Target, a DUF5626 domain-containing protein from Roseburia: MKKSGKFITALLLSSALICAAIPSQSLQAQTVTITKEAISDDLYCVTELVETSGSGIQPFSATQAKSGSKTVRYENASGTTLWYVTVHASFTYNGSTSSCTSTNVTAESNSSAWKVTNKSSWKSGNTGYASATGHQYNILGMETNTLSRTVSISCTKNGTLQ

Starting binder, an 89-residue minibinder and the first reference: DEEEFEREVEKYKAHLRYLASMSEEEFARHFRKYDGTFSARNMAALRRAIVRGDKEALLATFRSMMEEQPDDEEIQISLRDAIRLAEAA

Co-folded model of the target and the binder:
Amino acid sequence: MKKSGKFITALLLSSALICAAIPSQSLQAQTVTITKEAISDDLYCVTELVETSGSGIQPFSATQAKSGSKTVRYENASGTTLWYVTVHASFTYNGSTSSCTSTNVTAESNSSAWKVTNKSSWKSGNTGYASATGHQYNILGMETNTLSRTVSISCTKNGTLQ
Amino acid sequence: DEEEFEREVEKYKAHLRYLASMSEEEFARHFRKYDGTFSARNMAALRRAIVRGDKEALLATFRSMMEEQPDDEEIQISLRDAIRLAEAA
């Protein structure tokens, strides 16, 4: 039994009260899409979309939910993360419409040369947003770069995140 | 772009004047996170070059500091950028 199934197996075997509450006892799966863009010889912008799959069988025409996140992270040429901003969002969809129901932001510096400020998140329609500002300082303590980034994640009427 | 680089150079010059105005104690506090990263000799040379406005001493000191941390990519990037600005100033 490798790992993703352990918790579900234990629940299915051990409790009558929650058997119906283990909804098919579905395993969450993640789909990850990554793109990378050079900003300069020493700075790369990586965008990563993570989608959490829903349950297996769904009632016909029911409103469905899913969650996902999209991260923009800045890396040096060696691929070390310098700082990032992530929007986390939840959605509902039903084949005709979709809506973003909640958002959250995480943003941090992973490098002593960078600081992150002005974190916020919001939603509008079928889209969740997060923003943050990265500040780069050189060895003299001089701010040499300021990058403000807004990342967005949307859900189509059919539940496709983009 | 050329205008952005000129602004960077002017910001660098202003920052050097700010550092040059520091007492020795203020300078040590400003660079405290580099205690143990660069030698005391190079930190003293850095301060002297900044206070005197000695561009060639400053460049030599930056290069010497790069040799102290040859495997630290972030320090290398930062010192190469400082050299780029110092050469243009």

No measured binding data stand behind these notes; the structures and all the effects described are computed predictions.

## Trial 1: Y34M and F62L

Two aromatic residues of the binder change here. Tyr34, in the second helix, packs against the target's Ile139, and Phe62, in the fourth helix, packs against the target's Leu140. Engineered into the reference, the Y34M and F62L mutations are predicted to loosen binding to the target, so the reference stays as it is. Met34 still packs on Ile139, but Leu62 now only grazes that same residue and leaves Leu140. Binder residues Tyr12 and Leu19 also let go of Leu140, while Leu46 picks it up. A likely reason is that the smaller Leu62 fills less of the greasy surface than Phe did, though the pair cannot be separated.

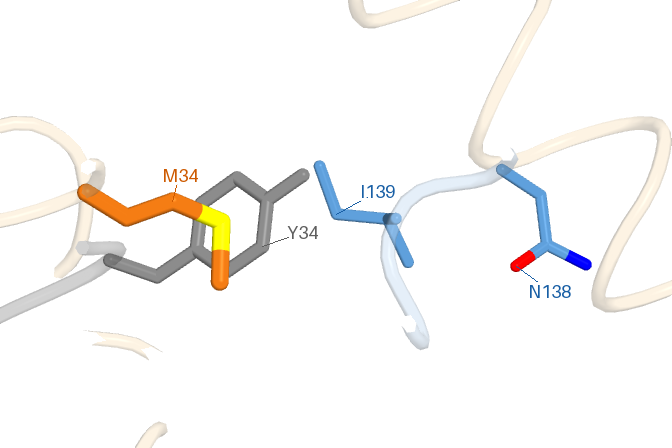
Close-up of Y34M, with the old side chain in gray, the new one in orange, and the target's Asn138 and Ile139 in blue. Dashes in these pictures mark polar contacts in a single prediction; the discussion ignores those that don't recur across predictions.

## Trial 2: I77N, S78T and D81Y

All three mutations fall in the fifth helix. Ile77 packs on the target's Asp42. Ser78 packs on the target's Asn138 and hydrogen-bonds to the backbone of Ile139. Asp81 sits at the edge, just within reach of the target's Thr144. Predicted affinity for the target after I77N, S78T and D81Y: much reduced. The reference is kept. The model does not settle on a dependable placement for this variant, so its new contacts cannot be read. One plausible factor is Ser78, a small polar residue in a close-fitting spot, where even the slightly larger Thr may not be tolerated.

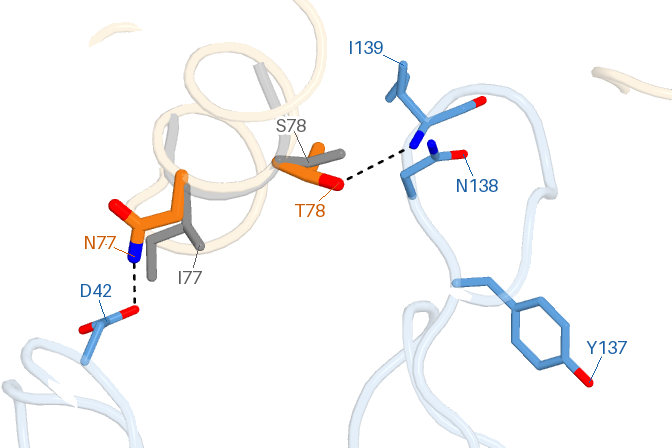
Close-up of S78T and I77N, with the target's Asp42, Tyr137, Asn138 and Ile139.

## Trial 3: E74A and L79W

Both positions are again in the fifth helix. Glu74 lies at the margin of the target's Asn76, Leu82 and Ser111, and Leu79 packs on the target's Ile139. Together, E74A and L79W likely make the binder a far looser one than the reference, which carries on unchanged. Once more the predicted complex is too uncertain to show what replaces the old contacts. Trp is much bulkier than Leu, and crowding at position 79 is a reasonable guess, but the loss of Glu74's charge could contribute too.

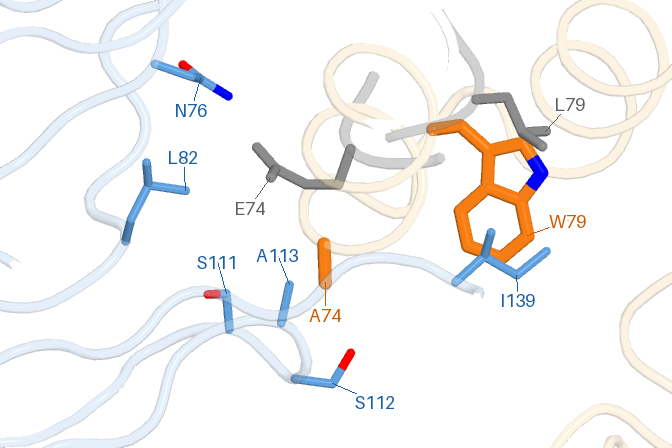
Close-up of E74A and L79W, with the target's Asn76, Leu82, Ser111, Ser112, Ala113 and Ile139.

## Trial 4: E8M, H30Y and R32K

Glu8, in the first helix, makes only marginal contact with the target's Met142 and Thr144. His30, in the second helix, hydrogen-bonds to the backbone of the target's Leu140. Arg32, in the same helix, has no steady contact with the target. Engineered into the reference, these three mutations are predicted to tighten binding to the target, and the triple variant becomes the new reference. Met8 now packs on Met142 and Thr144. Tyr30 keeps the hydrogen bond to Leu140 and adds packing on the target's Gly141, while Lys32 still touches nothing steadily. The likeliest contribution is a nonpolar side chain at position 8 facing Met142, but the three mutations arrive together and none can be credited alone.

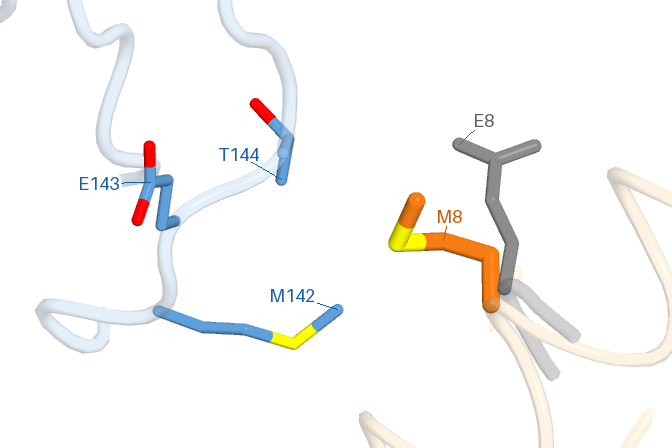
Close-up of E8M, with the target's Met142, Glu143 and Thr144.

## Trial 5: M8W and Y34I

Met8, newly in place, packs on the target's Met142 and Thr144. Tyr34 packs on the target's Ile139, as before. Predicted affinity for the target after M8W and Y34I: much reduced, so neither mutation is carried forward. Trp8 reaches Glu143, Thr144 and Asn145 of the target but no longer packs on Met142. Ile34 stays on Ile139, and the binder's Lys11 trades its hydrogen bond to the backbone of Glu143 for a salt bridge with that residue. The large Trp probably sits less comfortably than the slimmer Met, though Ile34 also gives up an aromatic ring.

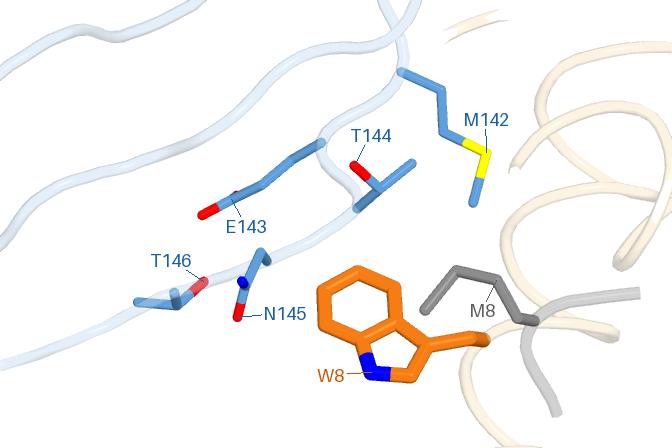
Close-up of M8W, with the target's Met142, Glu143, Thr144, Asn145 and Thr146.

## Trial 6: M8E and H15M

Both positions are in the first helix. Met8 has the contacts just described, and His15 hydrogen-bonds to the backbone of the target's Leu140 while packing on Leu140 and Met142. The M8E and H15M pair likely makes the binder neither tighter nor looser than the reference, which is retained. Glu8 merely brushes Met142. Met15 still packs on Met142 but cannot replace the hydrogen bond, while the binder's Tyr30 gains packing on Leu140. A nonpolar gain at position 15 may offset what is lost in polar contact, but the pair leaves the separate effects hidden, including how much Met8 matters.

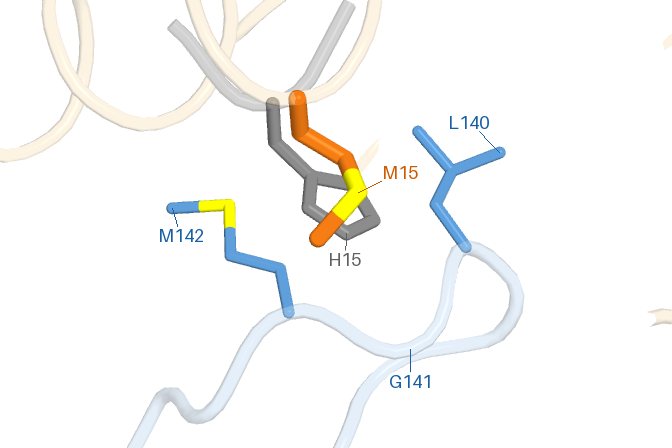
Close-up of H15M, with the target's Leu140, Gly141 and Met142.

## Trial 7: E73L and L79S

Glu73, in the fifth helix, hydrogen-bonds to the target's Asn76 and Ser78 and packs on Asn76. Leu79, one of the residues changed in trial 3, here only skims the target's Ile139. Engineered into the reference, the E73L and L79S mutations are predicted to tighten binding to the target, and both are carried forward. Leu73 gives up the hydrogen bonds and packs on Asn76 and Ala77 instead. Ser79 skims Ile139 much as Leu did. The binder's Tyr34 gains a hydrogen bond to the backbone of Ile139, and Ser78 loses its own. Nonpolar contact with Ala77 may more than repay the lost polar bonds, although the share owed to Ser79 is unknown.

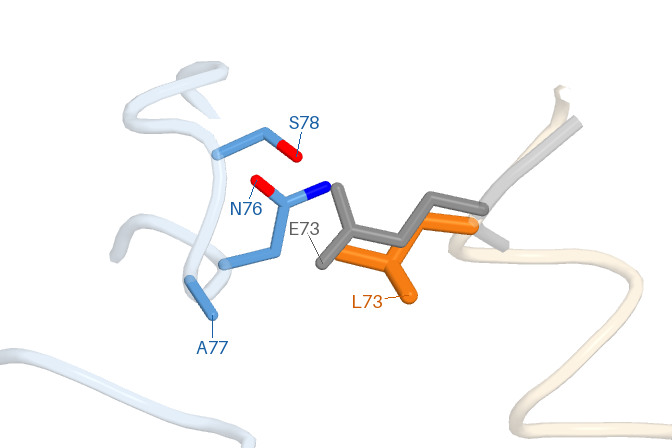
Close-up of E73L, with the target's Asn76, Ala77 and Ser78.

## Trial 8: F38M, M65L and L73S

Phe38, in a loop, and Met65, in the fourth helix, both pack on the target's Ile139. Leu73 packs on the target's Asn76 and Ala77. Predicted affinity for the target after F38M, M65L and L73S: much reduced, and the reference stands. Met38 remains on Ile139, Leu65 hardly reaches it, and Ser73 has no steady contact at all. The binder's Glu74 swaps its contacts with Asn76 and Leu82 for Ser111. Each replacement plausibly weakens nonpolar packing, with the short, polar Ser73 losing the most contact.

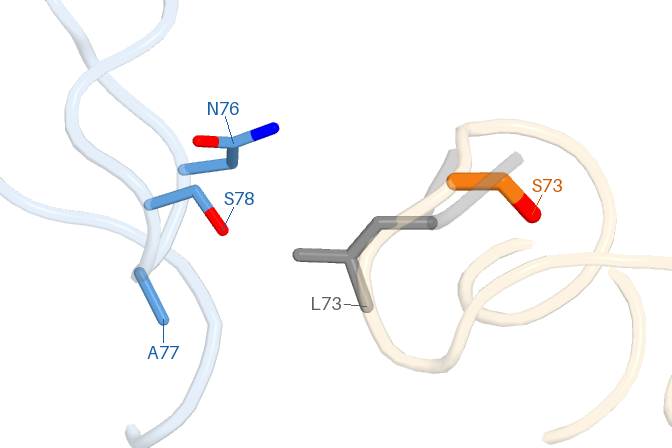
Close-up of L73S, with the target's Asn76, Ala77 and Ser78.

## Trial 9: L73E and A82L

L73E restores the starting residue at a position that packs on the target's Asn76 and Ala77. Ala82, further along the fifth helix, comes only marginally close to the target's Asn138 and Ile139. The L73E and A82L pair likely makes the binder neither tighter nor looser than the reference, so nothing is carried forward. Glu73 recovers its hydrogen bonds to Asn76 and Ser78. Leu82 packs on Asn138, Ile139 and Leu140, while the binder's Tyr12 and Phe62 lose some of their packing. One reading is that added nonpolar contact at 82 balances a cost at 73, but the trial cannot prove it.

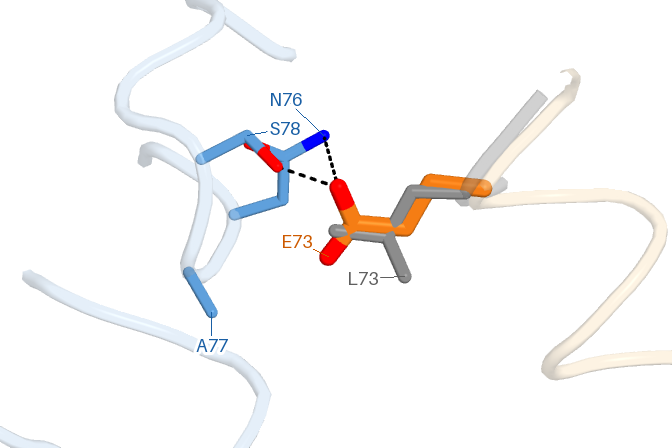
Close-up of L73E, with the target's Asn76, Ala77 and Ser78.

## Trial 10: Y30H and A82L

Tyr30 hydrogen-bonds to the backbone of the target's Leu140 and Gly141 and packs on Gly141. Ala82 is still at the margin of Asn138 and Ile139. Engineered into the reference, Y30H and A82L are predicted to tighten binding to the target, and this variant becomes the new reference. His30 keeps only the hydrogen bond to Leu140. Leu82 again packs on Asn138, Ile139 and Leu140, and Ser78 regains its hydrogen bond to the backbone of Ile139. The larger nonpolar side chain at 82 is the likely source of the gain, though Y30H comes with it.

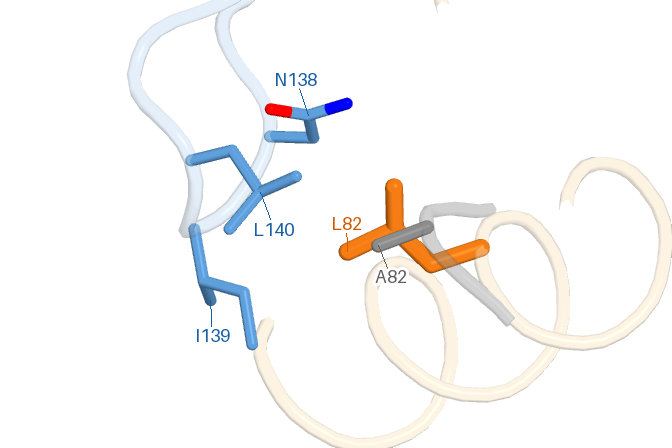
Close-up of A82L, with the target's Asn138, Ile139 and Leu140.

## Trial 11: L16S, L19F and F31S

Leu16 and Leu19, in the first helix, and Phe31, in the second, all face the target's Leu140: Leu16 marginally, the other two by packing. Predicted affinity for the target after L16S, L19F and F31S: reduced. The reference holds. Phe19 still packs on Leu140, but neither serine keeps a steady contact. The binder's Lys33 also loses its hydrogen bond to the backbone of the target's Ser112. Replacing nonpolar side chains with small polar ones beside a leucine is the probable cost.

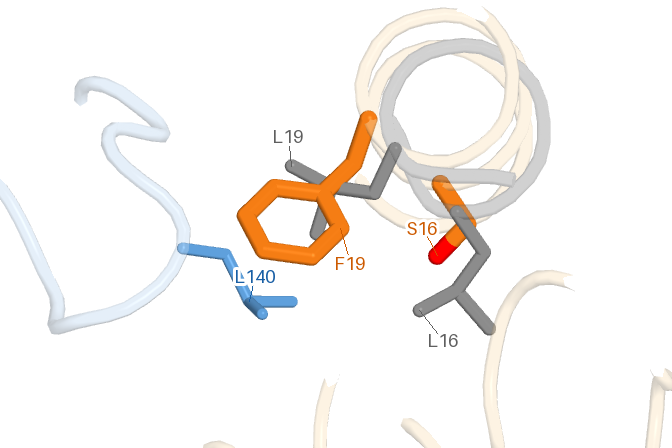
Close-up of L19F and L16S, with the target's Leu140.

## Trial 12: L73P and I77R

Leu73 packs on the target's Asn76 and Ala77, and Ile77 packs on Asp42. The L73P and I77R pair likely makes the binder looser than the reference, which is kept. Pro73 has no steady contact, and Arg77 just touches the target's Gln136 rather than pairing with Asp42. Packing on Ile139 by the binder's Phe38 and Met65 disappears as well. Proline tends to disturb a helix, which may explain part of the loss.

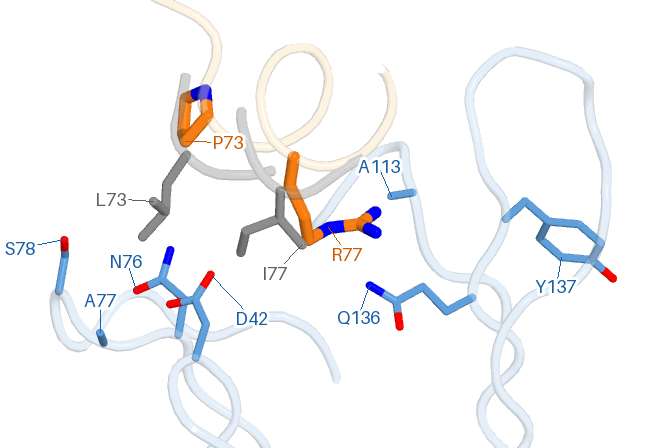
Close-up of L73P and I77R, with the target's Asp42, Asn76, Ala77, Ser78, Ala113, Gln136 and Tyr137.

## Trial 13: Y12F and L73E

Tyr12, in the first helix, packs on the target's Met142, and Leu73 has its usual partners, Asn76 and Ala77. Engineered into the reference, Y12F and L73E are predicted to loosen binding to the target, so both are dropped. Phe12 packs on Met142 just as Tyr did. Glu73 again hydrogen-bonds to Asn76 and Ser78 but leaves Ala77. The loss of nonpolar contact at 73 is a likely cause, though removing Tyr12's hydroxyl could also matter.

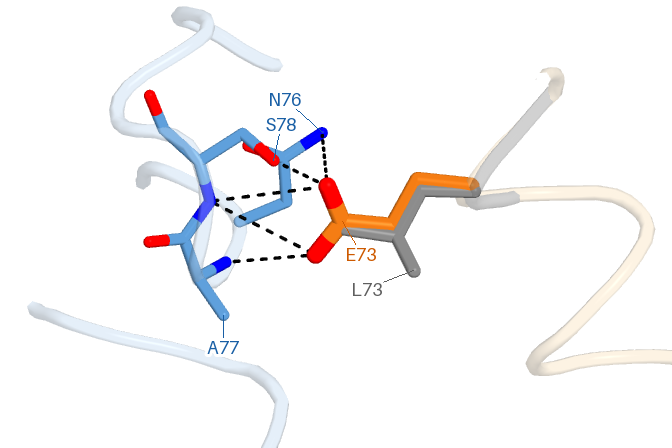
Close-up of L73E, with the target's Asn76, Ala77 and Ser78.

## Trial 14: L19F, K33Q and L73I

Leu19 packs on the target's Leu140, Lys33 hydrogen-bonds to the backbone of Ser112, and Leu73 packs on Asn76 and Ala77. Predicted affinity for the target after L19F, K33Q and L73I: reduced, and the reference remains. Phe19 keeps its packing and Ile73 shifts to Asn76 and Ser78, but Gln33 finds no steady partner. The shorter Gln probably cannot replace Lys33's contact, although the other two changes may share the blame.

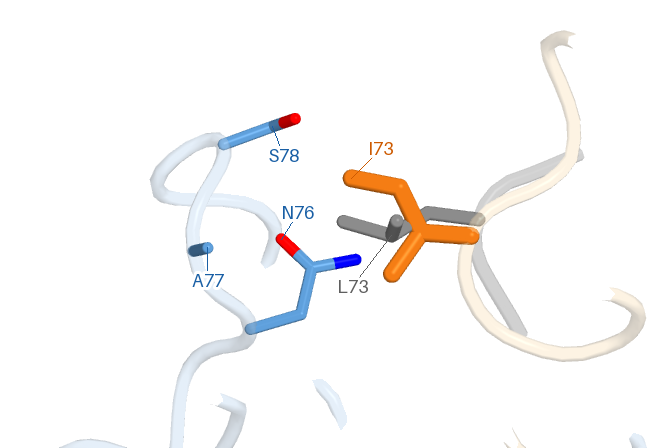
Close-up of L73I, with the target's Asn76, Ala77 and Ser78.

## Trial 15: S79E and R80Y

Ser79 skims the target's Ile139, and its neighbor Arg80 forms a salt bridge with the target's Asp42. The S79E and R80Y pair likely makes the binder far looser than the reference, which is unchanged. Neither new residue has a steady contact, and the whole binder shifts on the target. Tyr cannot supply the positive charge that pairs with Asp42, and Glu79 adds a negative one; either could contribute.

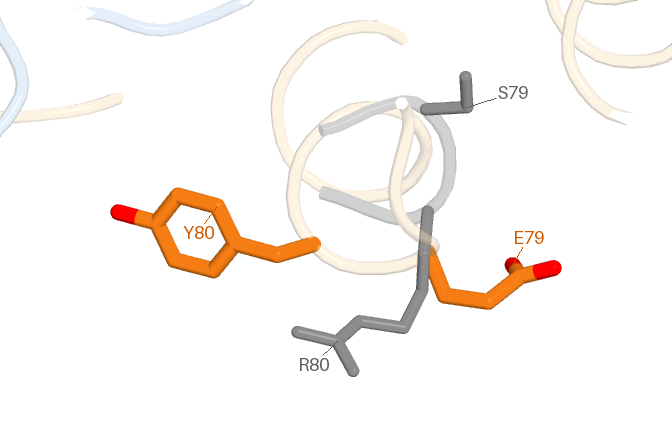
Close-up of R80Y and S79E, with the old binder laid onto the new pose and no target residue close enough to be drawn.

## Trial 16: F38H, S78N and S79D

Phe38 packs on the target's Ile139. Ser78 packs on Asn138 and hydrogen-bonds to the backbone of Ile139, and Ser79 skims Ile139. Engineered into the reference, F38H, S78N and S79D are predicted to loosen binding to the target by a wide margin, and none is kept. The model gives no trustworthy placement, so the contacts cannot explain the result directly. Swapping Phe38 for a more polar residue beside Ile139 is one plausible cost among three.

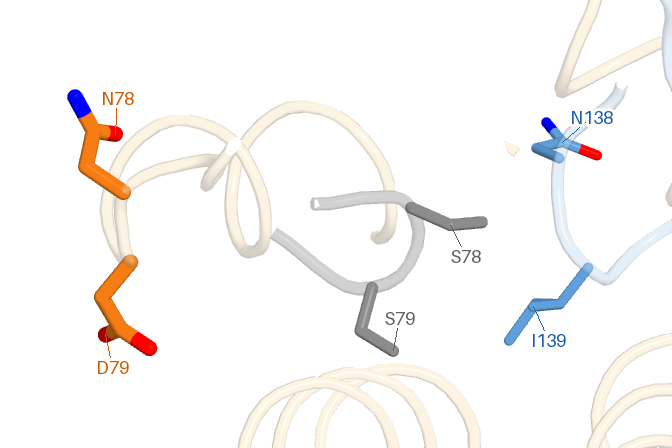
Close-up of S78N and S79D, with the variant laid onto the earlier design's pose and the target's Asn138 and Ile139 drawn.

## The final design

The overall best is the reference set in trial 10, predicted to bind far more tightly than the starting binder. It differs from the start by E8M, R32K, E73L, L79S and A82L.

Final design: DEEEFERMVEKYKAHLRYLASMSEEEFARHFKKYDGTFSARNMAALRRAIVRGDKEALLATFRSMMEEQPDDLEIQISSRDLIRLAEAA

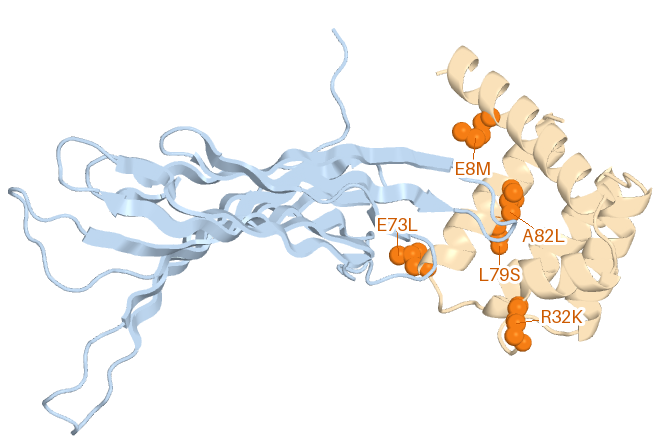
The whole final complex, with the target in pale blue, the binder in pale orange, and the side chains that differ from the start as orange spheres.

## What this target wants from a binder

The predictions favor a broad nonpolar face over the target's Ile139, Leu140 and Met142. In the final model, Tyr12, Leu19, Phe31, Tyr34, Phe38, Leu46, Phe62 and Met65 line it. Trials that shrink these residues or make them more polar tend to lose predicted affinity, though always in company with other changes. Leu82 extends this face and appears in the last gain, but it gives no net gain when paired with L73E.

At position 73, Leu is the best-supported choice: Ser, Pro and Ile all appear in weaker variants, and Glu appears in one weaker and one unchanged. Position 8 is less settled. Met arrives with a gain and Trp with a large loss, yet Glu alongside H15M costs nothing overall.

Polar contacts frame the nonpolar face. The predictions favor keeping Lys33 for the backbone of Ser112, Arg80 for the acidic Asp42, and small Ser78 beside Asn138 and Ile139. His30 suffices for the backbone of Leu140, and Tyr offers no proven advantage there. Position 79 is best left small and uncharged, since Trp, Glu and Asp all occur in much weaker variants. Above all, the fifth helix deserves caution: bulk, new charge or proline there accompanies many of the predicted losses, even if no single mutation has been tested alone.